# Reshaping a minibinder against a deltaproteobacterial protein

The target was a cytoplasmic protein from unclassified Deltaproteobacteria.

Target sequence: MMDEQPDNLEFKIDRSNLYSEESFSDLKTGTIKRLTPVKADGSMDKSRKTIFVGHTSILTPNGPLPIQNNIPAKDLQQAIKKFPEVMQLAMDQLIEEVKRYQEQEQGRIQKADSGLIIPGR

Starting minibinder: SEEEKERRIEKNLKQLEEYEKKFEKQFEKVLKEAPGMSEEKAEKKLERIREFREIIRKMYEEEIERILNQ

Backbone model:
């Protein structure tokens, strides 16, 4: 949800989908964001559920690569406990994408080598 | 410039070296904890570390090769 693009470029905030956001970081491993639903006046909206999102990153040759995932949790203690499992799932998905990209590049490079004999190079 | 290429390669090698140190610590930790867990669980943890290590090494090796081919 948080990584989806907005519907338009008018920069209108959706008053029916507002959250108060709190960040909890250990300044090393990652950050957990607690999104508490609120009404347009900032008061608590008890008709919607609190959402937790985990954030971390891995260093790559092109800089940090962000990783985030929803954490199904009812409170911060539970979110902290689930953080390693949830972020590992996001990491596994990223690893699969990288593997597919690498296999695609290998197939493309191998085709280029087969179809192009580069003289003197 | 060739000096710029050398600096970029050295930076990548340092980052990879730091990863290797972290992987060694992770391997050591699993091995110390192995008597207290099933052999299957310990092996799965080691395999996960190896898989991530391979991905990281490939990323850095490909970047270094790309720099050398510029």
């Amino acid at each position: 949800m948080m990584d989806e693009q907005p519907d338009n470029l008018e920069f209108k905030i959706d008053r029916s989908n507002l959250y108060s956001e709190e960040s909890f970081s250990d300044l090393k491993t990652g950050t957990i964001k607690r999104l508490t639903p609120v009404k347009a006046d900032g008061s608590m909206d008890k008709s919607r559920k609190t959402i937790f999102v985990g954030h971390t990153s891995i260093l790559t040759p092109n800089g940090p690569l962000p990783i985030q995932n929803n954490i199904p949790a009812k409170d911060l203690q539970q979110a902290i406990k689930k953080f390693p499992e949830v972020m590992q799932l996001a990491m596994d998905q990223l690893i699969e994408e990288v593997k597919r990209y690498q296999e695609q590049e290998q197939g493309r490079i191998q085709k280029a080598d087969s179809g192009l004999i580069i003289p003197g190079r | 410039s060739e000096e710029e290429k050398e600096r970029r390669i050295e930076k990548n090698l340092k980052q990879l070296e730091e990863y290797e140190k972290k992987f060694e610590k992770q391997f050591e930790k699993v091995l110390k904890e192995a008597p207290g867990m099933s052999e299957e669980k310990a092996e799965k943890k080691l395999e996960r570390i190896r898989e991530f290590r391979e991905i990281i090494r490939k990323m850095y090796e490909e970047e270094i090769e790309r720099i050398l081919n510029q």

Every structure and outcome here reflects a computed prediction of the interface, not a laboratory measurement.

## The strand around target L59

The first step made four binder substitutions: Y19→E, R48→E, E51→D and E63→P. Y19 had hydrogen-bonded to the backbone of target L59, R48 and E51 had formed salt bridges with target D92 and K99, and E63 had touched target P61. The predicted effect was strongly negative, and the binder could not be placed reliably. Charge repulsion and a helix-breaking proline were plausible causes.

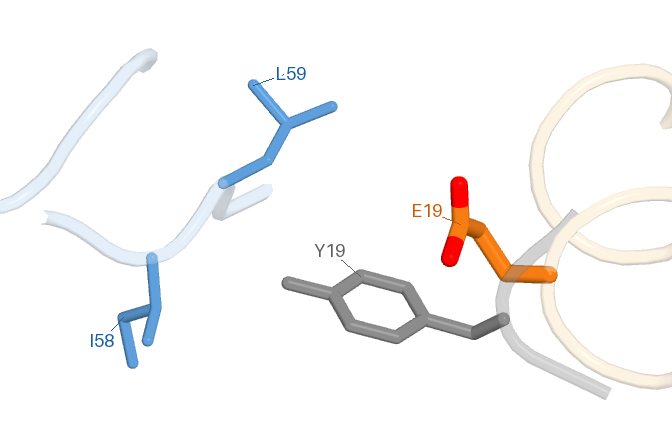
Y19→E near target I58 and L59, overlaid on the earlier pose, with the old side chain gray, the new one orange and target residues blue. Each close-up shows one of several predicted models, with close polar atoms joined by dashes; some don't hold up in repeat predictions, and the text doesn't count them.

Again from the starting design, K45→R changed a residue with no steady partner, and Y60→W enlarged a ring lying against target T60 and P61. The variant ranked lower. R45 hydrogen-bonded to target Q88 and W60 reached target L59, but binder K58 lost target Q102 and binder R48 approached target K99, a possible source of repulsion.

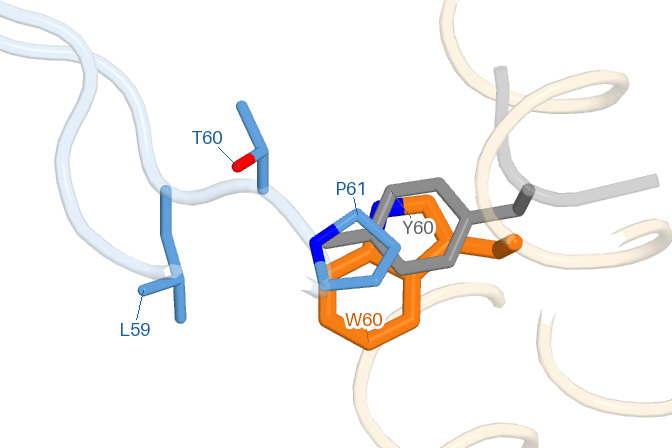
Y60→W beside target L59, T60 and P61.

Next, K45→R and Y60→W were joined by Y19→V, which removed the hydroxyl bonded to target L59, and E61→D, at a position without steady contact. The modelled interface improved, making this the running best. In a shifted pose, W60 took over the backbone hydrogen bond and V19 still touched target L59. Binder K22 gained hydrogen bonds to target T56 and the S57 backbone, and lay against I58. The smaller valine may have let tryptophan settle against the strand.

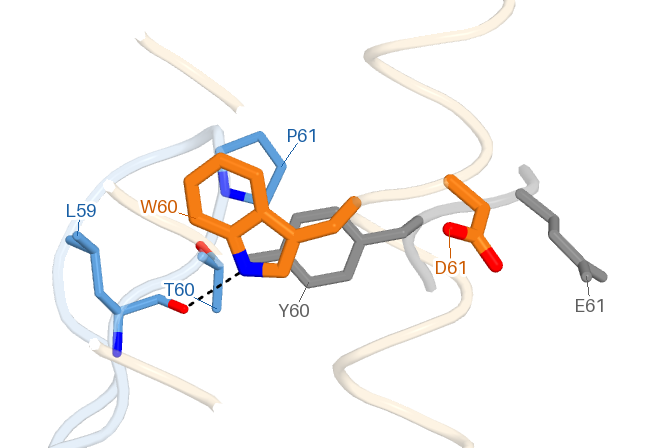
Y60→W and E61→D with target L59, T60 and P61.

V19→A then trimmed the side chain resting on target L59, while E33→V changed a residue outside the interface. The result was a predicted loss. A19 only grazed target I58 and L59, suggesting that alanine was too short to cover this hydrophobic patch.

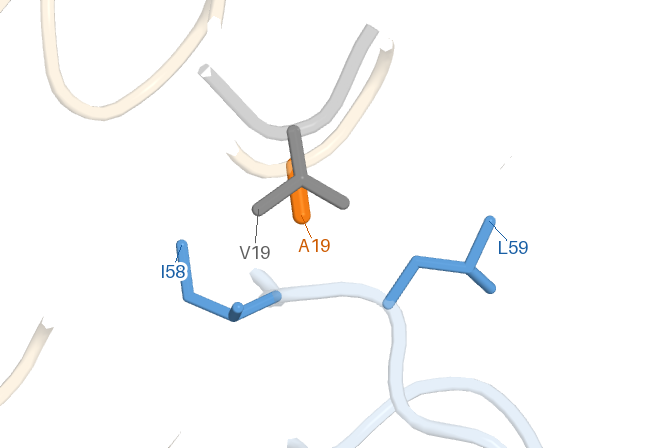
V19→A near target I58 and L59.

## The T60–P61 loop and its surroundings

Q26→M replaced a binder residue with no lasting contact, and M59→L one that touched target T60 and P61. The design ranked higher and became the running best. Binder L59 kept both loop contacts, and M26 brushed target I58. Extra hydrophobic cover may have helped, though the contacts explained little.

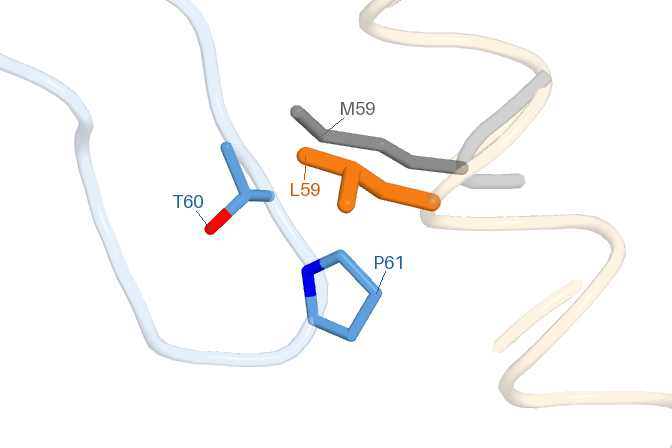
M59→L against target T60 and P61.

The following step combined R45→E, R48→L, I56→W and W60→Y. R45 had touched target Q88, R48 had paired with target D92 and E96, I56 had met target I58, and W60 had spanned target L59 to P61. The modelled interface deteriorated sharply. The binder adopted a different pose, with E45 and L48 disengaged and W56 taking the former site of W60. Lost salt bridges and relocated bulk probably both mattered.

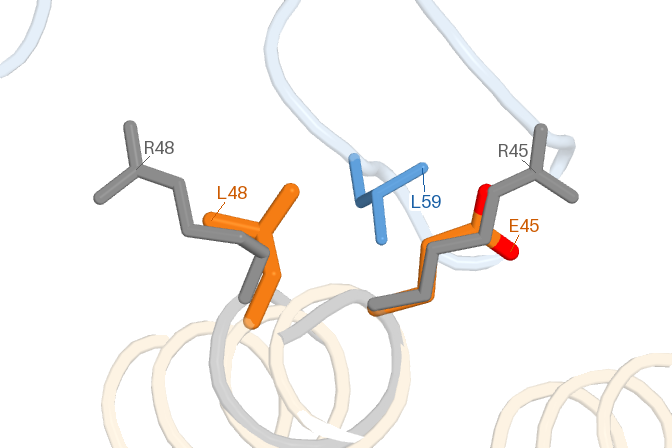
R48→L and R45→E with target L59, the old binder overlaid on the new pose.

L59→M and E63→A altered two binder residues lying against target P61. The predicted effect was neutral, and the running best stood. Both replacements kept their loop contacts, so the glutamate's charge seemed dispensable.

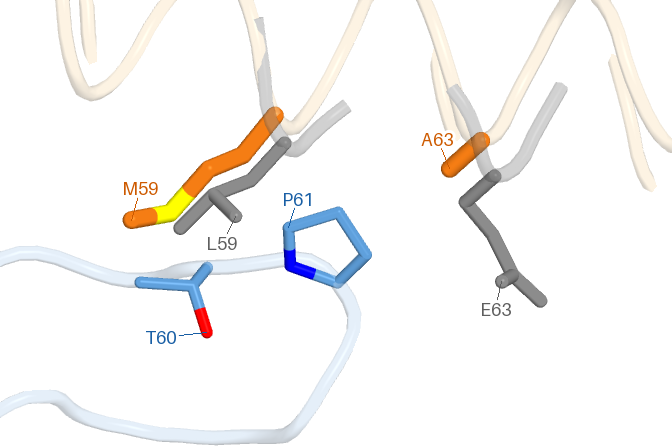
L59→M and E63→A beside target T60 and P61.

Q15→E and R45→K changed the binder's contacts with target L59 and Q88, respectively. The ranking was about the same, and neither was kept. E15 still reached target L59, while K45 only skimmed Q88, suggesting some tolerance at both positions.

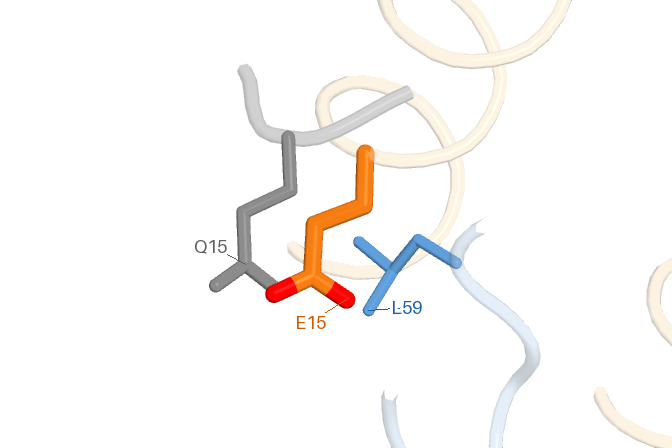
Q15→E next to target L59.

## Target I58 and the neighbouring helix

I56→Y put a ring where the binder met target I58, and L59→A shortened the side chain on target T60 and P61. A large predicted loss followed, with no dependable pose. Tyrosine may have crowded the strand while alanine left the loop uncovered.

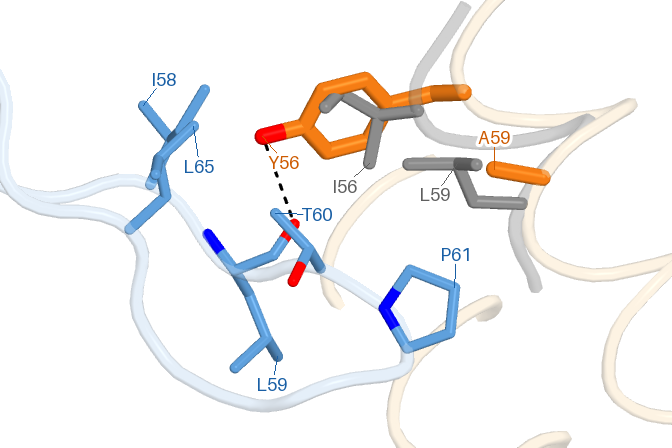
I56→Y and L59→A with target I58, L59, T60, P61 and L65.

Q15→D, K22→H, R48→Y and I49→L came together. The old residues had engaged, in turn, target L59, the T56–I58 stretch, the D92–E96 region and M91. This variant ranked far lower. D15 kept its contact, but H22 lost the hydrogen bonds, Y48 lost the salt bridges and L49 left target M91. The rings probably could not reproduce the reach and charge of lysine and arginine.

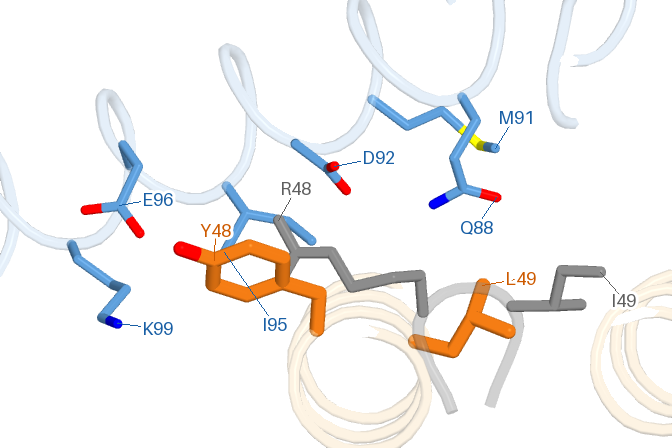
R48→Y and I49→L with target Q88, M91, D92, I95, E96 and K99.

V19→Y and W60→Y restored the starting tyrosines beside target L59, along with R45→K at target Q88 and I55→L at target I95 and V98. The predicted effect was negative. Y19 regained its backbone hydrogen bond, but the pose shifted and binder K22 left the strand. K45 also disengaged, and L55 kept only target V98. The recovered bond apparently did not offset these losses.

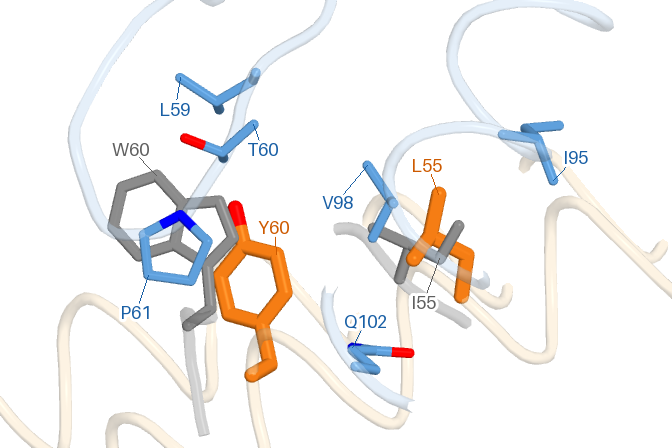
W60→Y and I55→L with target L59, T60, P61, I95, V98 and Q102.

Q15→R and F23→L replaced binder residues resting on target L59 and I58. The modelled interface deteriorated greatly. R15 held its contact in a shifted pose, whereas L23 scarcely reached target I58. The broad phenylalanine ring may have helped seat the binder, although arginine could also have contributed to the loss.

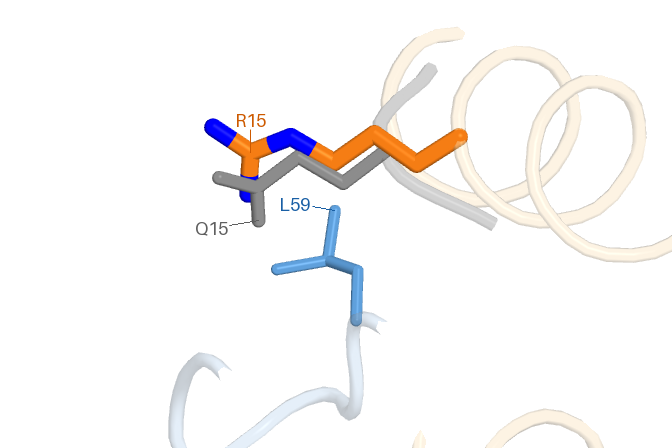
Q15→R beside target L59.

Another step made V19→I, K29→R, R48→F and F52→Y. V19 had touched target L59, K29 had grazed target P84, R48 had bridged to target D92 and E96, and F52 had nestled among target I58, L65, I67, M91 and I95. The predicted loss was large, and no trustworthy pose emerged. Likely liabilities were a hydroxyl in a nonpolar pocket and the removal of arginine's charge.

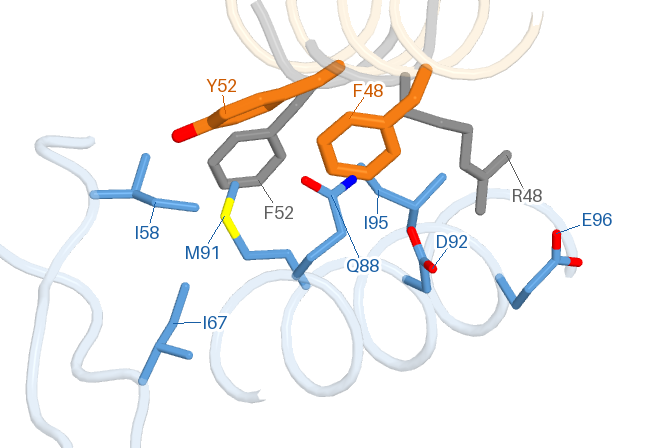
R48→F and F52→Y among target I58, I67, Q88, M91, D92, I95 and E96.

## Target K28 and the helix from P84 to K99

K25→R changed a binder lysine without a steady partner, and K29→T the one grazing target P84. The pair gave a predicted gain and entered the running best. R25 lay against target K28, and binder T29 made fuller contact with P84. Since arginine and lysine are both positive, closer packing was a likelier explanation than charge attraction.

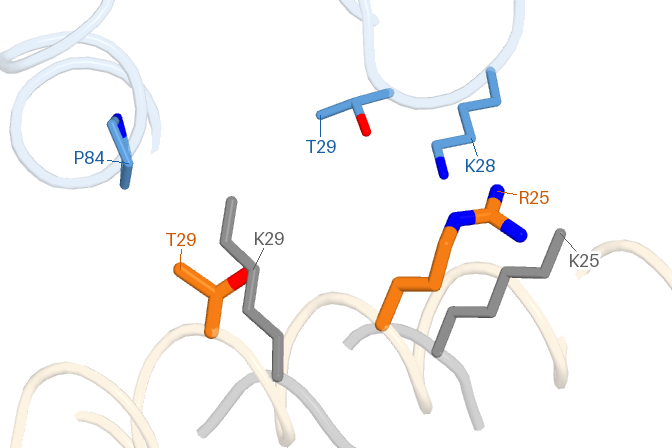
K25→R and K29→T with target K28, T29 and P84.

R45→L and I55→Y altered the side chains facing target Q88 and target I95 and V98, respectively. The predicted effect was strongly negative, leaving the binder's placement uncertain. Tyrosine may have been too bulky against the helix, and leucine offered the target glutamine no polar partner.

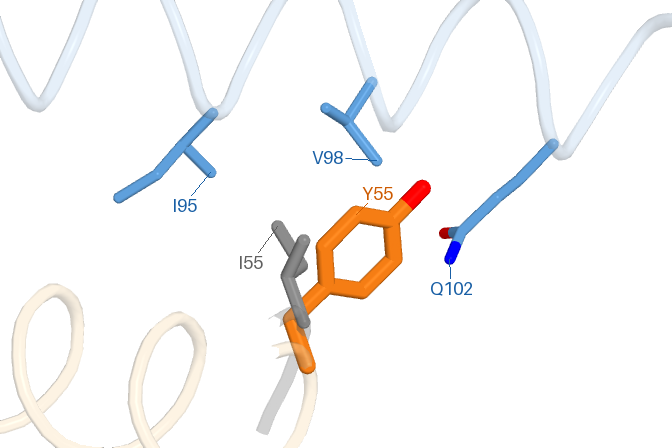
I55→Y near target I95, V98 and Q102, overlaid on the earlier pose.

## Across the strand, loop and helix

Q15→M and L59→M placed methionines where the binder touched target L59 and the T60–P61 loop. The ranking hardly moved, so the running best stayed. Both kept those contacts, as flexible side chains often can. Binder R25 lost target K28, hinting that this contact was not essential.

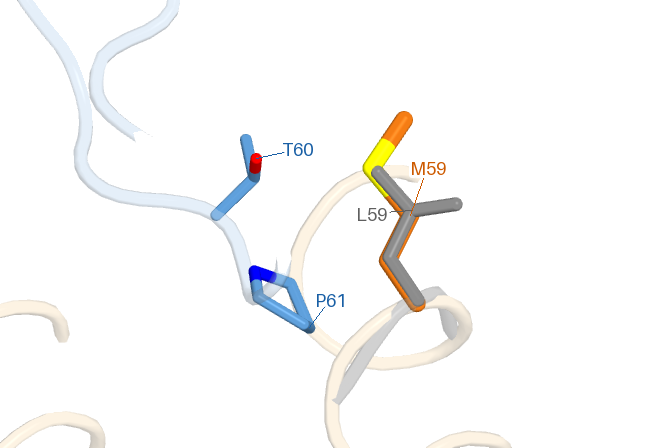
L59→M against target T60 and P61.

R45→V, E51→R, I56→V and E63→S replaced the binder's partners for target Q88, K99, I58 and P61, respectively. The design ranked far lower. The pose shifted, none of the new residues held a steady contact, and binder R48 lost its salt bridge to target E96. Charge reversal opposite target K99 and shorter side chains elsewhere were plausible causes.

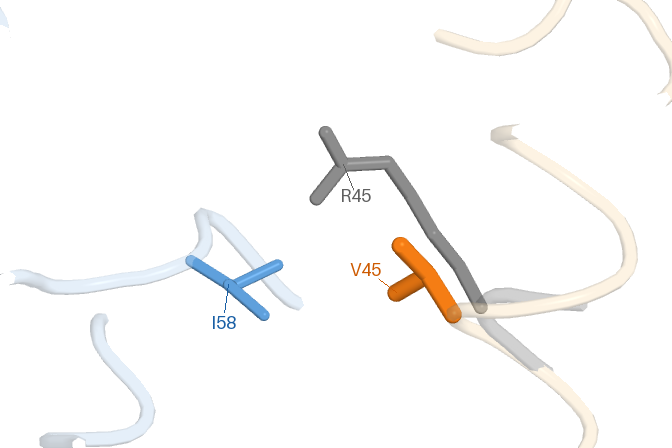
R45→V with target I58, the old binder overlaid on the new pose.

V19→Y and W60→Y, both at contacts with target L59, were then tried without other substitutions. The modelled interface deteriorated severely. Y19 took the backbone hydrogen bond, the pose shifted, and binder K22 again lost target T56, S57 and I58. This suggested that V19 and W60 together favored a pose in which K22 could reach the strand.

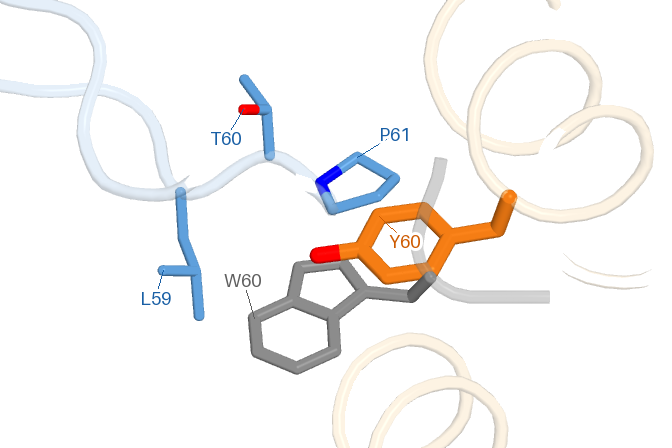
W60→Y beside target L59, T60 and P61.

## What the target wants from a binder

The overall best design carried Y19→V, K25→R, Q26→M, K29→T, K45→R, M59→L, Y60→W and E61→D. It ranked far higher than the start, and its interface was predicted with confidence.

Final sequence: SEEEKERRIEKNLKQLEEVEKKFERMFETVLKEAPGMSEEKAEKRLERIREFREIIRKLWDEEIERILNQ

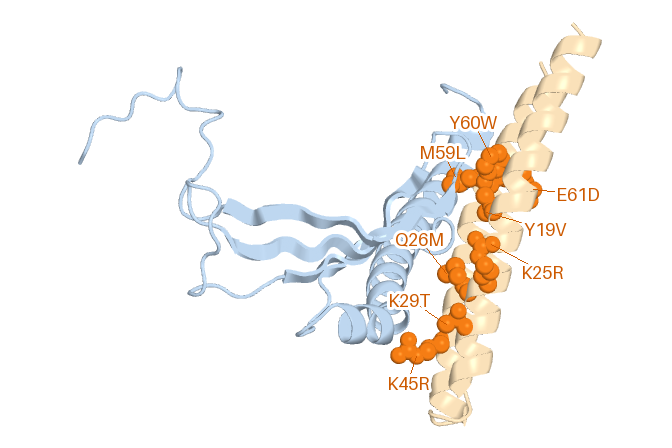
The final complex, with the target pale blue, the binder pale orange and side chains that differ from the start as orange spheres.

The predictions favored a closely fitted hydrophobic centre: binder F52 between the target's strands and helix, F23 and I56 on target I58, I49 on target M91, and I55 on target I95 and V98. Along the strand, they favored binder V19 paired with W60, with W60 and a long K22 hydrogen-bonding to the target backbone. Along the helix, they favored complementary charges, with binder R48 near target D92 and E96 and binder E51 opposite target K99.

Binder positions 15, 59 and 63 tolerated some variation, and R25 with T29 helped as a pair. The predictions disfavored restoring both tyrosines at binder positions 19 and 60. They also disfavored designs with a hydroxyl at 52, large rings at 55 or 56, or lost or reversed charges at 48 and 51, although those substitutions were always accompanied by others.